# Reading a minibinder interface on a Polaribacter lipocalin-like protein

A phenylalanine on a β-strand is the landmark of this site, an aromatic ring among threonines, asparagines and aspartates. The target is a lipocalin-like domain-containing protein from an unclassified Polaribacter, and the binder is a 65-residue helical minibinder. All structures and changes in binding here were predicted, never measured.

Target: MKTKISILILMISVFYSCIINNDSDFKITKSDLAGTWALANFEMESATVLVTNPAPTQTIIADVRGSNYNAFINFSENPDIANVTGDFTLEISYNQTNVDIYTLDAFIFNDIFGFTSSAWNYSDNVLSLMHGGLSLDLDIIDFTGDFMKIELDVNETVTINGITSNVFGKSIVTLEKQ

Starting binder: LSRSERRSRMIDRIVDSAFDAAENRSPEEAEEILDAYEEAIREEFPDVPPEEIEALFRLERRRRR

Here is the predicted structure of the unmutated complex.
């Protein structure tokens, strides 16, 4: 099932470009981001999954969706620390292969940010998480005060049932202010 | 950071993942893995010149000698 992927990628790219440009117009202050946010939705449409073990290497386009959300990120100020807690279920469905990866506990949320605890900053419309000299910049693509949507680049290696894969692509993360 | 800089960082991370996945594999398997990653990057980032992606793989191979 390979139809529509090129069309979808093009449409998503155009849409995200417009959203990213509009993110520079959001009037978000650092204090608006402070507090505890619950993970309300995680999804990746048409993620690239490279099965690298066992051989031979396979490239698969998959949908990734979250469920059973019980994960949180807290942005505190002075000092500016972001703390990630909890977990959620991650389901990866391989539409064009016999390989099914359907449940992961908390793994992706920590790997998405790469840090359970990090420094954070919000300046010039860029939300940044920093840990050990590494920086992850997050695009806030929608913000209503009670909800925010973040576009997050994913590049994660997972091993499930003896099958090792790299999952990469863009995700949309929805957070709800607690 | 500009959109171009964030995209470049993402591509660099995927290239790093490619070489990690190819580590400790037979030469044939390693080449297959690296080729698959390069093709996937080209499909995910079609506005990046292919020769730029090739150069990133060449540079990373040199770094890991």
């Amino acid at each position: 099932m390979k139809t529509k992927i090129s069309i979808l990628i093009l449409m998503i790219s155009v849409f995200y470009s417009c959203i990213i440009n509009n993110d520079s117009d959001f009037k978000i202050t650092k204090s608006d981001l402070a507090g505890t946010w619950a993970l309300a939705n995680f999804e990746m449409e048409s993620a690239t999954v490279l099965v690298t073990n066992p051989a031979p290497t396979q490239t698969i386009i998959a949908d990734v969706r979250g469920s059973n959300y019980n994960a949180f990120i807290n942005f505190s100020e002075n000092p500016d620390i972001a703390n990630v807690t909890g977990d959620f279920t991650l389901e990866i469905s391989y539409n064009q292969t016999n390989v099914d990866i359907y449940t992961l506990d908390a793994f992706i949320f920590n790997d998405i940010f790469g840090f359970t605890s990090s420094a954070w900053n919000y300046s010039d419309n860029v939300l940044s998480l920093m840990h050990g000299g590494l920086s992850l910049d997050l695009d806030i693509i929608d913000f209503t005060g009670d909800f925010m949507k973040i576009e997050l680049d994913v590049n994660e290696t997972v091993t499930i049932n003896g099958i090792t894969s790299n999952v990469f692509g863009k995700s949309i993360v929805t957070l709800e202010k607690q | 950071l500009s959109r171009s800089e964030r995209r470049s960082r993402m591509i660099d991370r995927i290239v790093d993942s490619a070489f990690d996945a190819a580590e400790n594999r037979s030469p044939e398997e390693a080449e297959e893995i690296l080729d698959a990653y390069e093709e996937a990057i080209r499909e995910e980032f079609p506005d990046v010149p292919p020769e730029e992606i090739e150069a990133l793989f060449r540079l990373e191979r040199r770094r890991r000698r």

Each mutant was built on and compared with the reference, meaning the best design up to that point. Edited residues always belong to the binder.

## Helix 2 and the surface around Phe168

The first edit was Ala40→Ile, where the alanine rested against the target's Leu50 and Phe168, the landmark ring. The mutant ranked worse and could not be placed reliably on the target. A branched side chain probably needs more room than this spot offers.

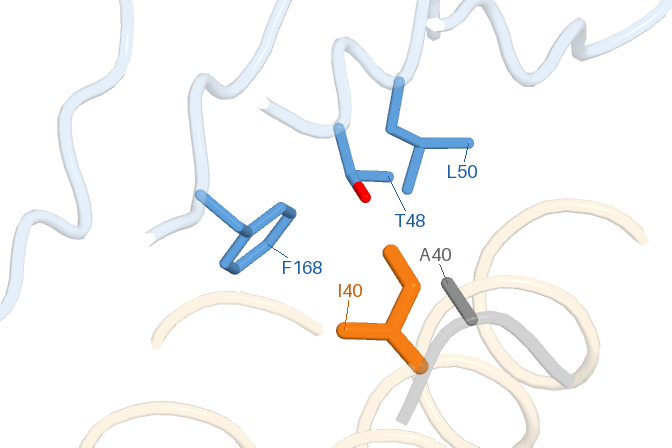
Ala40→Ile near target Thr48, Leu50 and Phe168, with the old side chain gray, the new one orange and target residues blue. Throughout, dashed lines are the polar contacts of just the one model drawn; the discussion ignores those that don't recur across predictions.

Glu44→Leu replaced a glutamate that also leaned on target Phe168. This was predicted to be deleterious, and no dependable binding mode emerged. Leucine looks like a natural partner for a ring, but the position may need a longer side chain with a polar tip.

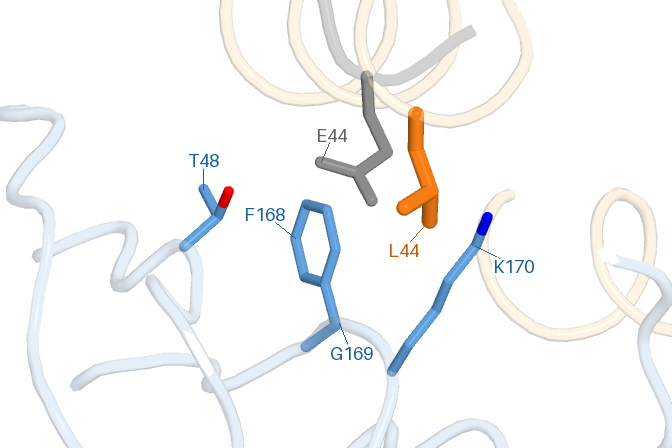
Glu44→Leu beside target Thr48, Phe168, Gly169 and Lys170.

In Arg9→Thr + Ala36→Ser + Ala40→Phe, the arginine had grazed target Ser135, Ala36 had touched Thr57, and Ala40 had met Leu50 and Phe168. The combination ranked far worse, with its placement uncertain. Crowding at position 40 would fit the isoleucine result, although the three effects cannot be separated.

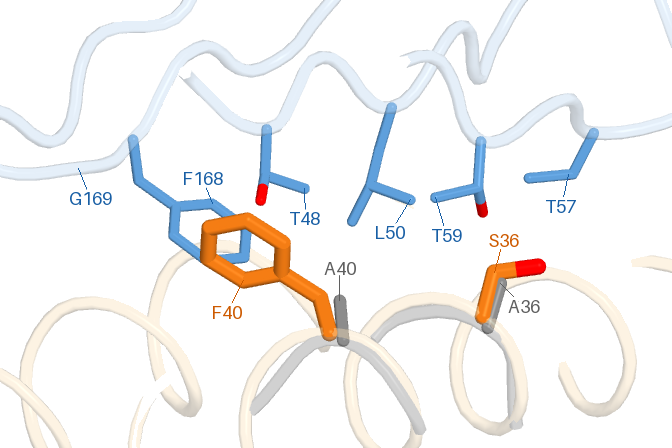
Ala40→Phe and Ala36→Ser, laid onto the reference's pose, near target Leu50, Thr57 and Phe168.

## The Thr52 region and helix 1

Ile33→Leu reshaped a helix 2 side chain that lay against target Thr52. By the model, this mutant was less likely to bind, and its position on the target was unresolved. Since the residues are isomers, shape presumably mattered more than hydrophobicity.

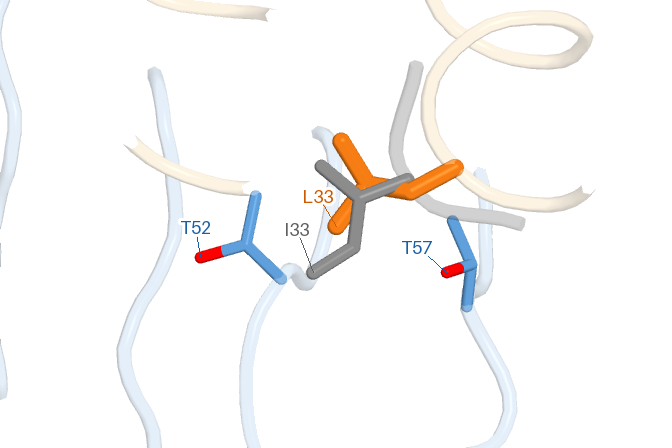
Ile33→Leu next to target Thr52 and Thr57.

Next came Arg9→Leu + Ser17→Ala + Arg25→Tyr. Arg9 had brushed target Ser135, Ser17 had hydrogen-bonded to Asn155, and Arg25, in the loop between helices 1 and 2, had bonded to the Thr52 backbone. The mutant ranked far worse and gave no trustworthy complex. Removing the hydroxyl and the guanidinium behind those bonds is a plausible cause, but no edit was isolated.

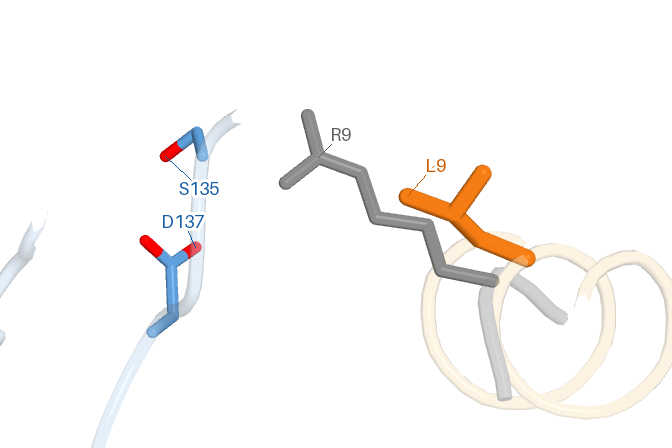
Arg9→Leu, laid onto the reference's pose, near target Ser135 and Asp137.

Glu32→His altered a helix 2 residue lying against the target's loop at Pro56 and Thr57. The prediction was deleterious, with no settled pose. A stiff ring may follow this loop less easily than a flexible glutamate.

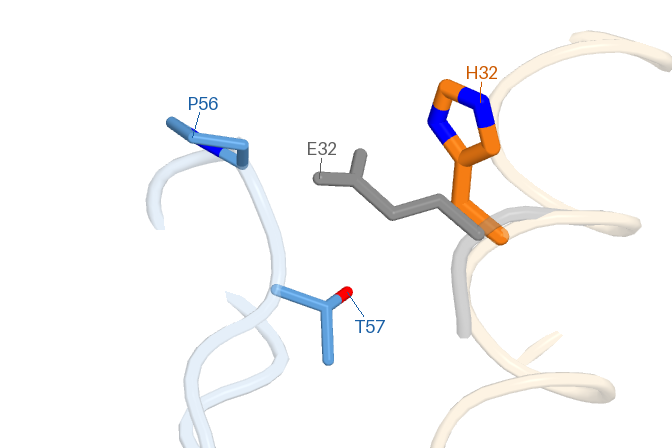
Glu32→His beside target Pro56 and Thr57.

Ala21→Thr enlarged a helix 1 residue in contact with target Thr52, and the mutant ranked worse. The threonine still touched Thr52, but binder Glu32 lost its contact with Thr57. The extra bulk may have nudged the helices out of position.

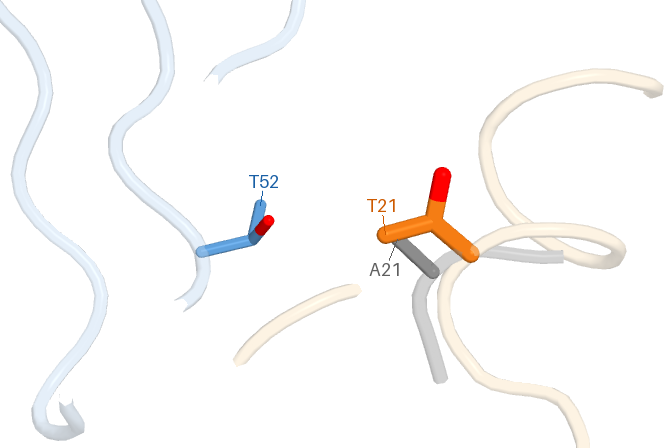
Ala21→Thr against target Thr52.

Ser17→Asp put a charge where the serine had hydrogen-bonded to target Asn155. This mutant was far less likely to bind, by the model, which found no convincing arrangement for it. Aspartate is larger, costly to desolvate and unable to donate a hydrogen bond, so a small hydroxyl seems the better match.

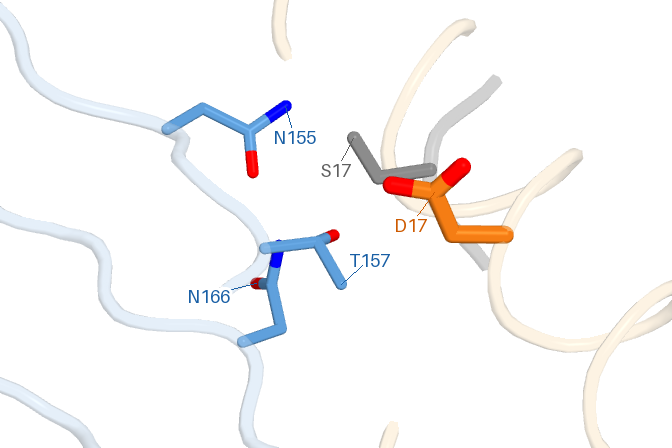
Ser17→Asp among target Asn155, Thr157 and Asn166.

## The acidic edge

Arg3→Val changed a residue early in helix 1 that made only glancing contact with target Asp139. It was predicted to be neutral, so the reference stayed. Valine had no lasting contact with the target, suggesting that this position contributed little. The salt bridge to Asp139 in the reference came from binder Arg6.

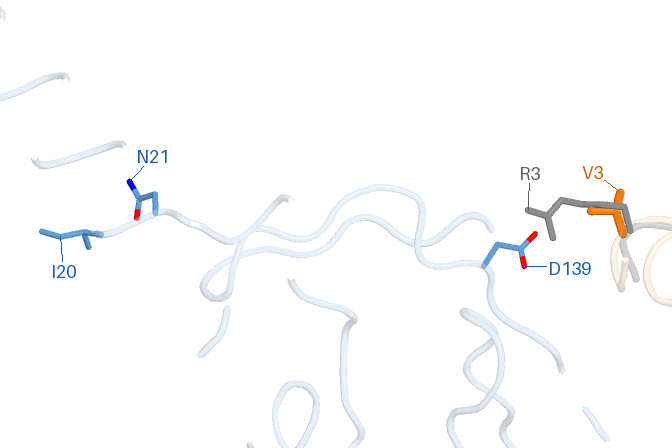
Arg3→Val with target Ile20, Asn21 and Asp139.

Arg9→Glu reversed the charge of the residue that skimmed target Ser135. It ranked worse. The glutamate made no consistent contact, while binder Met10 lost Val154 and Ile33 lost Thr52. Repulsion from the nearby target Asp137 may have shifted the binder. Both earlier mutants lacking Arg9 also ranked lower, consistent with a useful positive charge here.

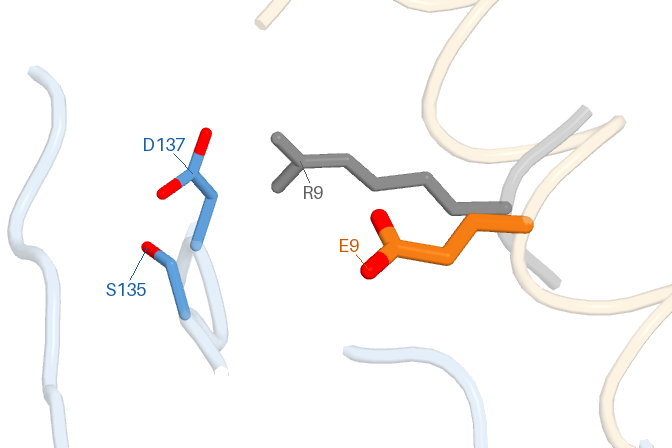
Arg9→Glu near target Ser135 and Asp137.

## Back at Thr52

Arg25→Lys kept the charge of the loop residue bonded to the backbone of target Thr52. The edit was predicted to be strongly deleterious, and the complex became uncertain. Charge alone was apparently insufficient: lysine lacks arginine's reach and its flat array of hydrogen-bond donors.

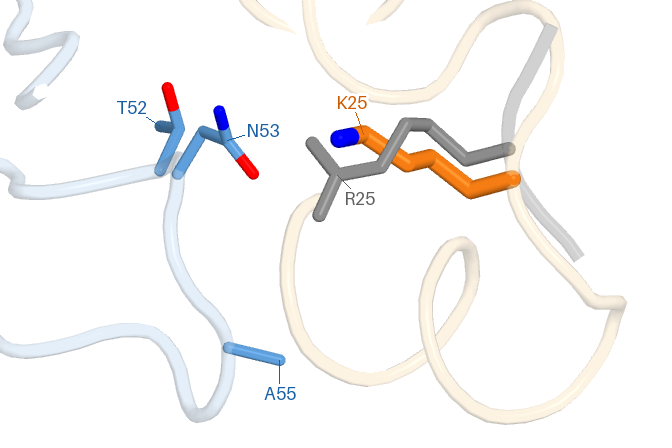
Arg25→Lys near target Thr52, Asn53 and Ala55.

Ala21→Gly removed the methyl group resting on target Thr52. The mutant ranked far worse, without a reliable pose. Glycine both gives up that packing and tends to loosen helices. Taken with the threonine result, this suggested that alanine was about the ideal size.

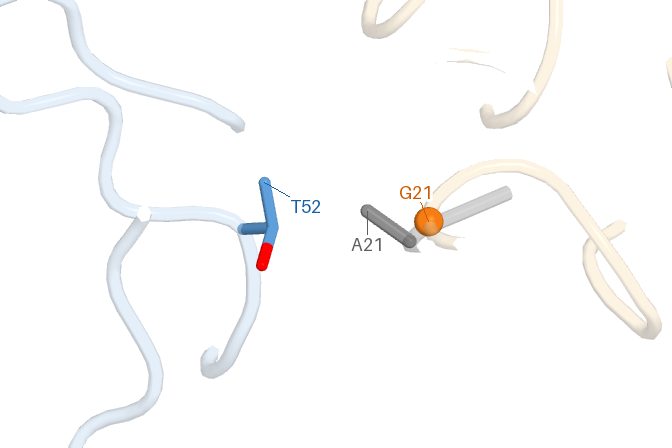
Ala21→Gly opposite target Thr52.

## Along Asp153, Asn155 and Phe168

Arg13→Gly stripped the side chain from a helix 1 residue whose backbone hydrogen-bonded to target Asn155. This mutant ranked better and became the reference. The backbone bond survived, as it needs no particular side chain, while binder Ile33 lost its contact with Thr52. These contacts do not explain the gain.

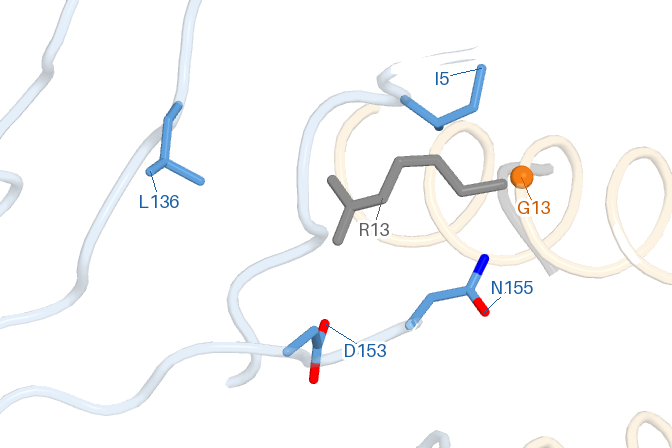
Arg13→Gly near target Leu136, Asp153 and Asn155.

Met10→Phe + Gly13→Arg + Asp47→Glu followed. Met10 had lain across target Asp153, Val154 and Asn155, Gly13 had held the backbone bond to Asn155, and the loop residue Asp47 had no regular target partner. The set was predicted to be beneficial and was carried forward. Phe10 kept Asp153 and Val154 but traded Asn155 for Gly169, the restored Arg13 kept the backbone bond, and Glu47 stayed clear of the target. A flat ring can lie well over the backbone that a glycine leaves exposed, making Phe10 the likeliest contributor, though it was never tested alone.

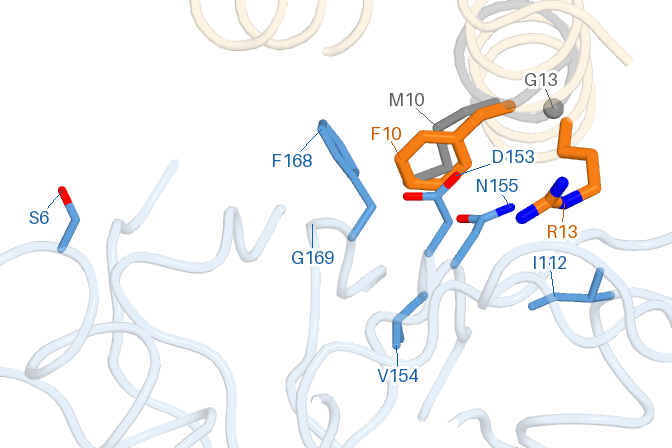
Met10→Phe and Gly13→Arg near target Asp153, Val154, Asn155 and Gly169.

Ile14→Leu + Ala21→Gly + Ala40→Val changed three packing residues. Ile14 had touched target Phe168, Ala21 had touched Thr52, and Ala40 had touched Leu50 and Phe168. By the model, the mutant was far less likely to bind, and it could not be positioned with confidence. Gly21 had already been very costly alone, and valine again added bulk at position 40, so little can be concluded about Leu14.

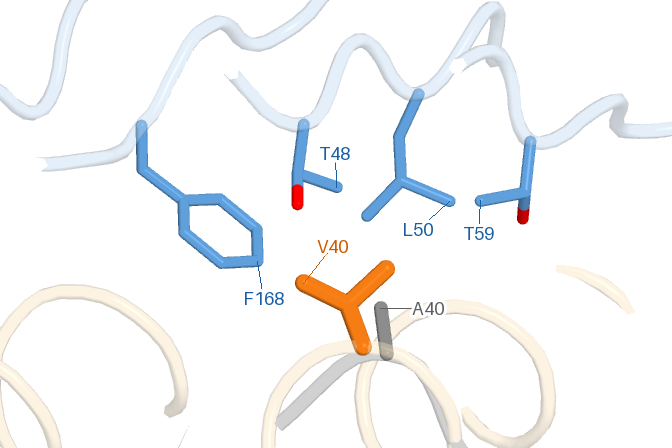
Ala40→Val, laid onto the reference's pose, near target Thr48, Leu50 and Phe168.

Glu44→Arg changed the helix 2 glutamate that rested on target Phe168. The mutant ranked better and became the reference. Arg44 kept Phe168, added packing on Gly169, and hydrogen-bonded to Thr48 and the Ser46 backbone. Its long stem apparently covered the ring while its tip reached polar partners, a combination that leucine could not offer.

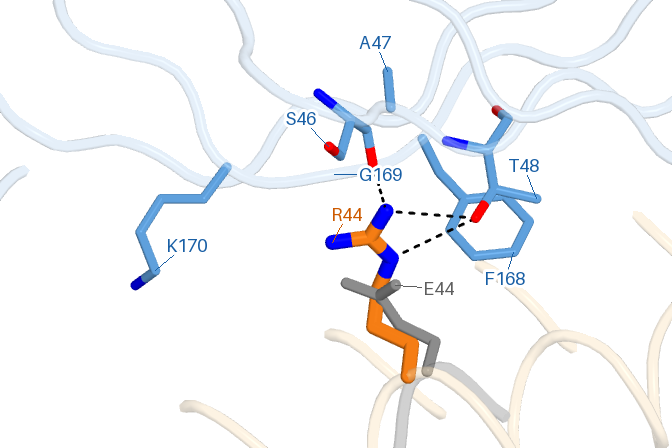
Glu44→Arg with target Ser46, Thr48, Phe168 and Gly169.

## What this target wants

That last mutant was the best overall. It carried Met10→Phe + Glu44→Arg + Asp47→Glu, ranked far better than the starting design and had a confidently predicted interface.

Final binder: LSRSERRSRFIDRIVDSAFDAAENRSPEEAEEILDAYEEAIRERFPEVPPEEIEALFRLERRRRR

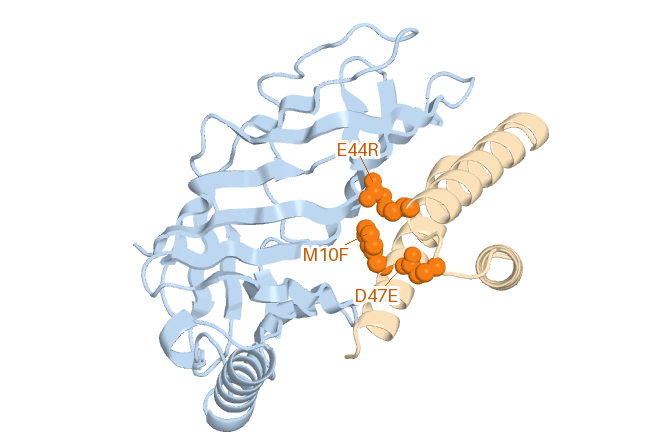
The final complex, with the target pale blue, the binder pale orange and side chains that differ from the start as orange spheres.

Around the target's Phe168 and Gly169, the predictions favor arginine at binder position 44, alanine at 40 and, with less certainty, phenylalanine at 10, with Ile14 packing alongside. Near target Asn155 and Thr52, they favor a small hydroxyl at 17, alanine at 21 and arginine at 25. Helix 2 did best with a flexible glutamate at 32 and isoleucine at 33, and the acidic edge appeared to suit a positive charge at 9.

Binder Arg6, on target Asp137 and Asp139, Glu29, on Ala55, and Tyr37, on Leu50, Thr52 and Asn166, also carried the modelled interface but were never varied. Positions 3 and 13 looked more forgiving.

The predictions argue against extra bulk at 21 or 40, glycine at 21, negative charge at 9 or 17, and leucine at 44. Even conservative swaps deserve caution, since lysine at 25 and leucine at 33 both lowered predicted binding.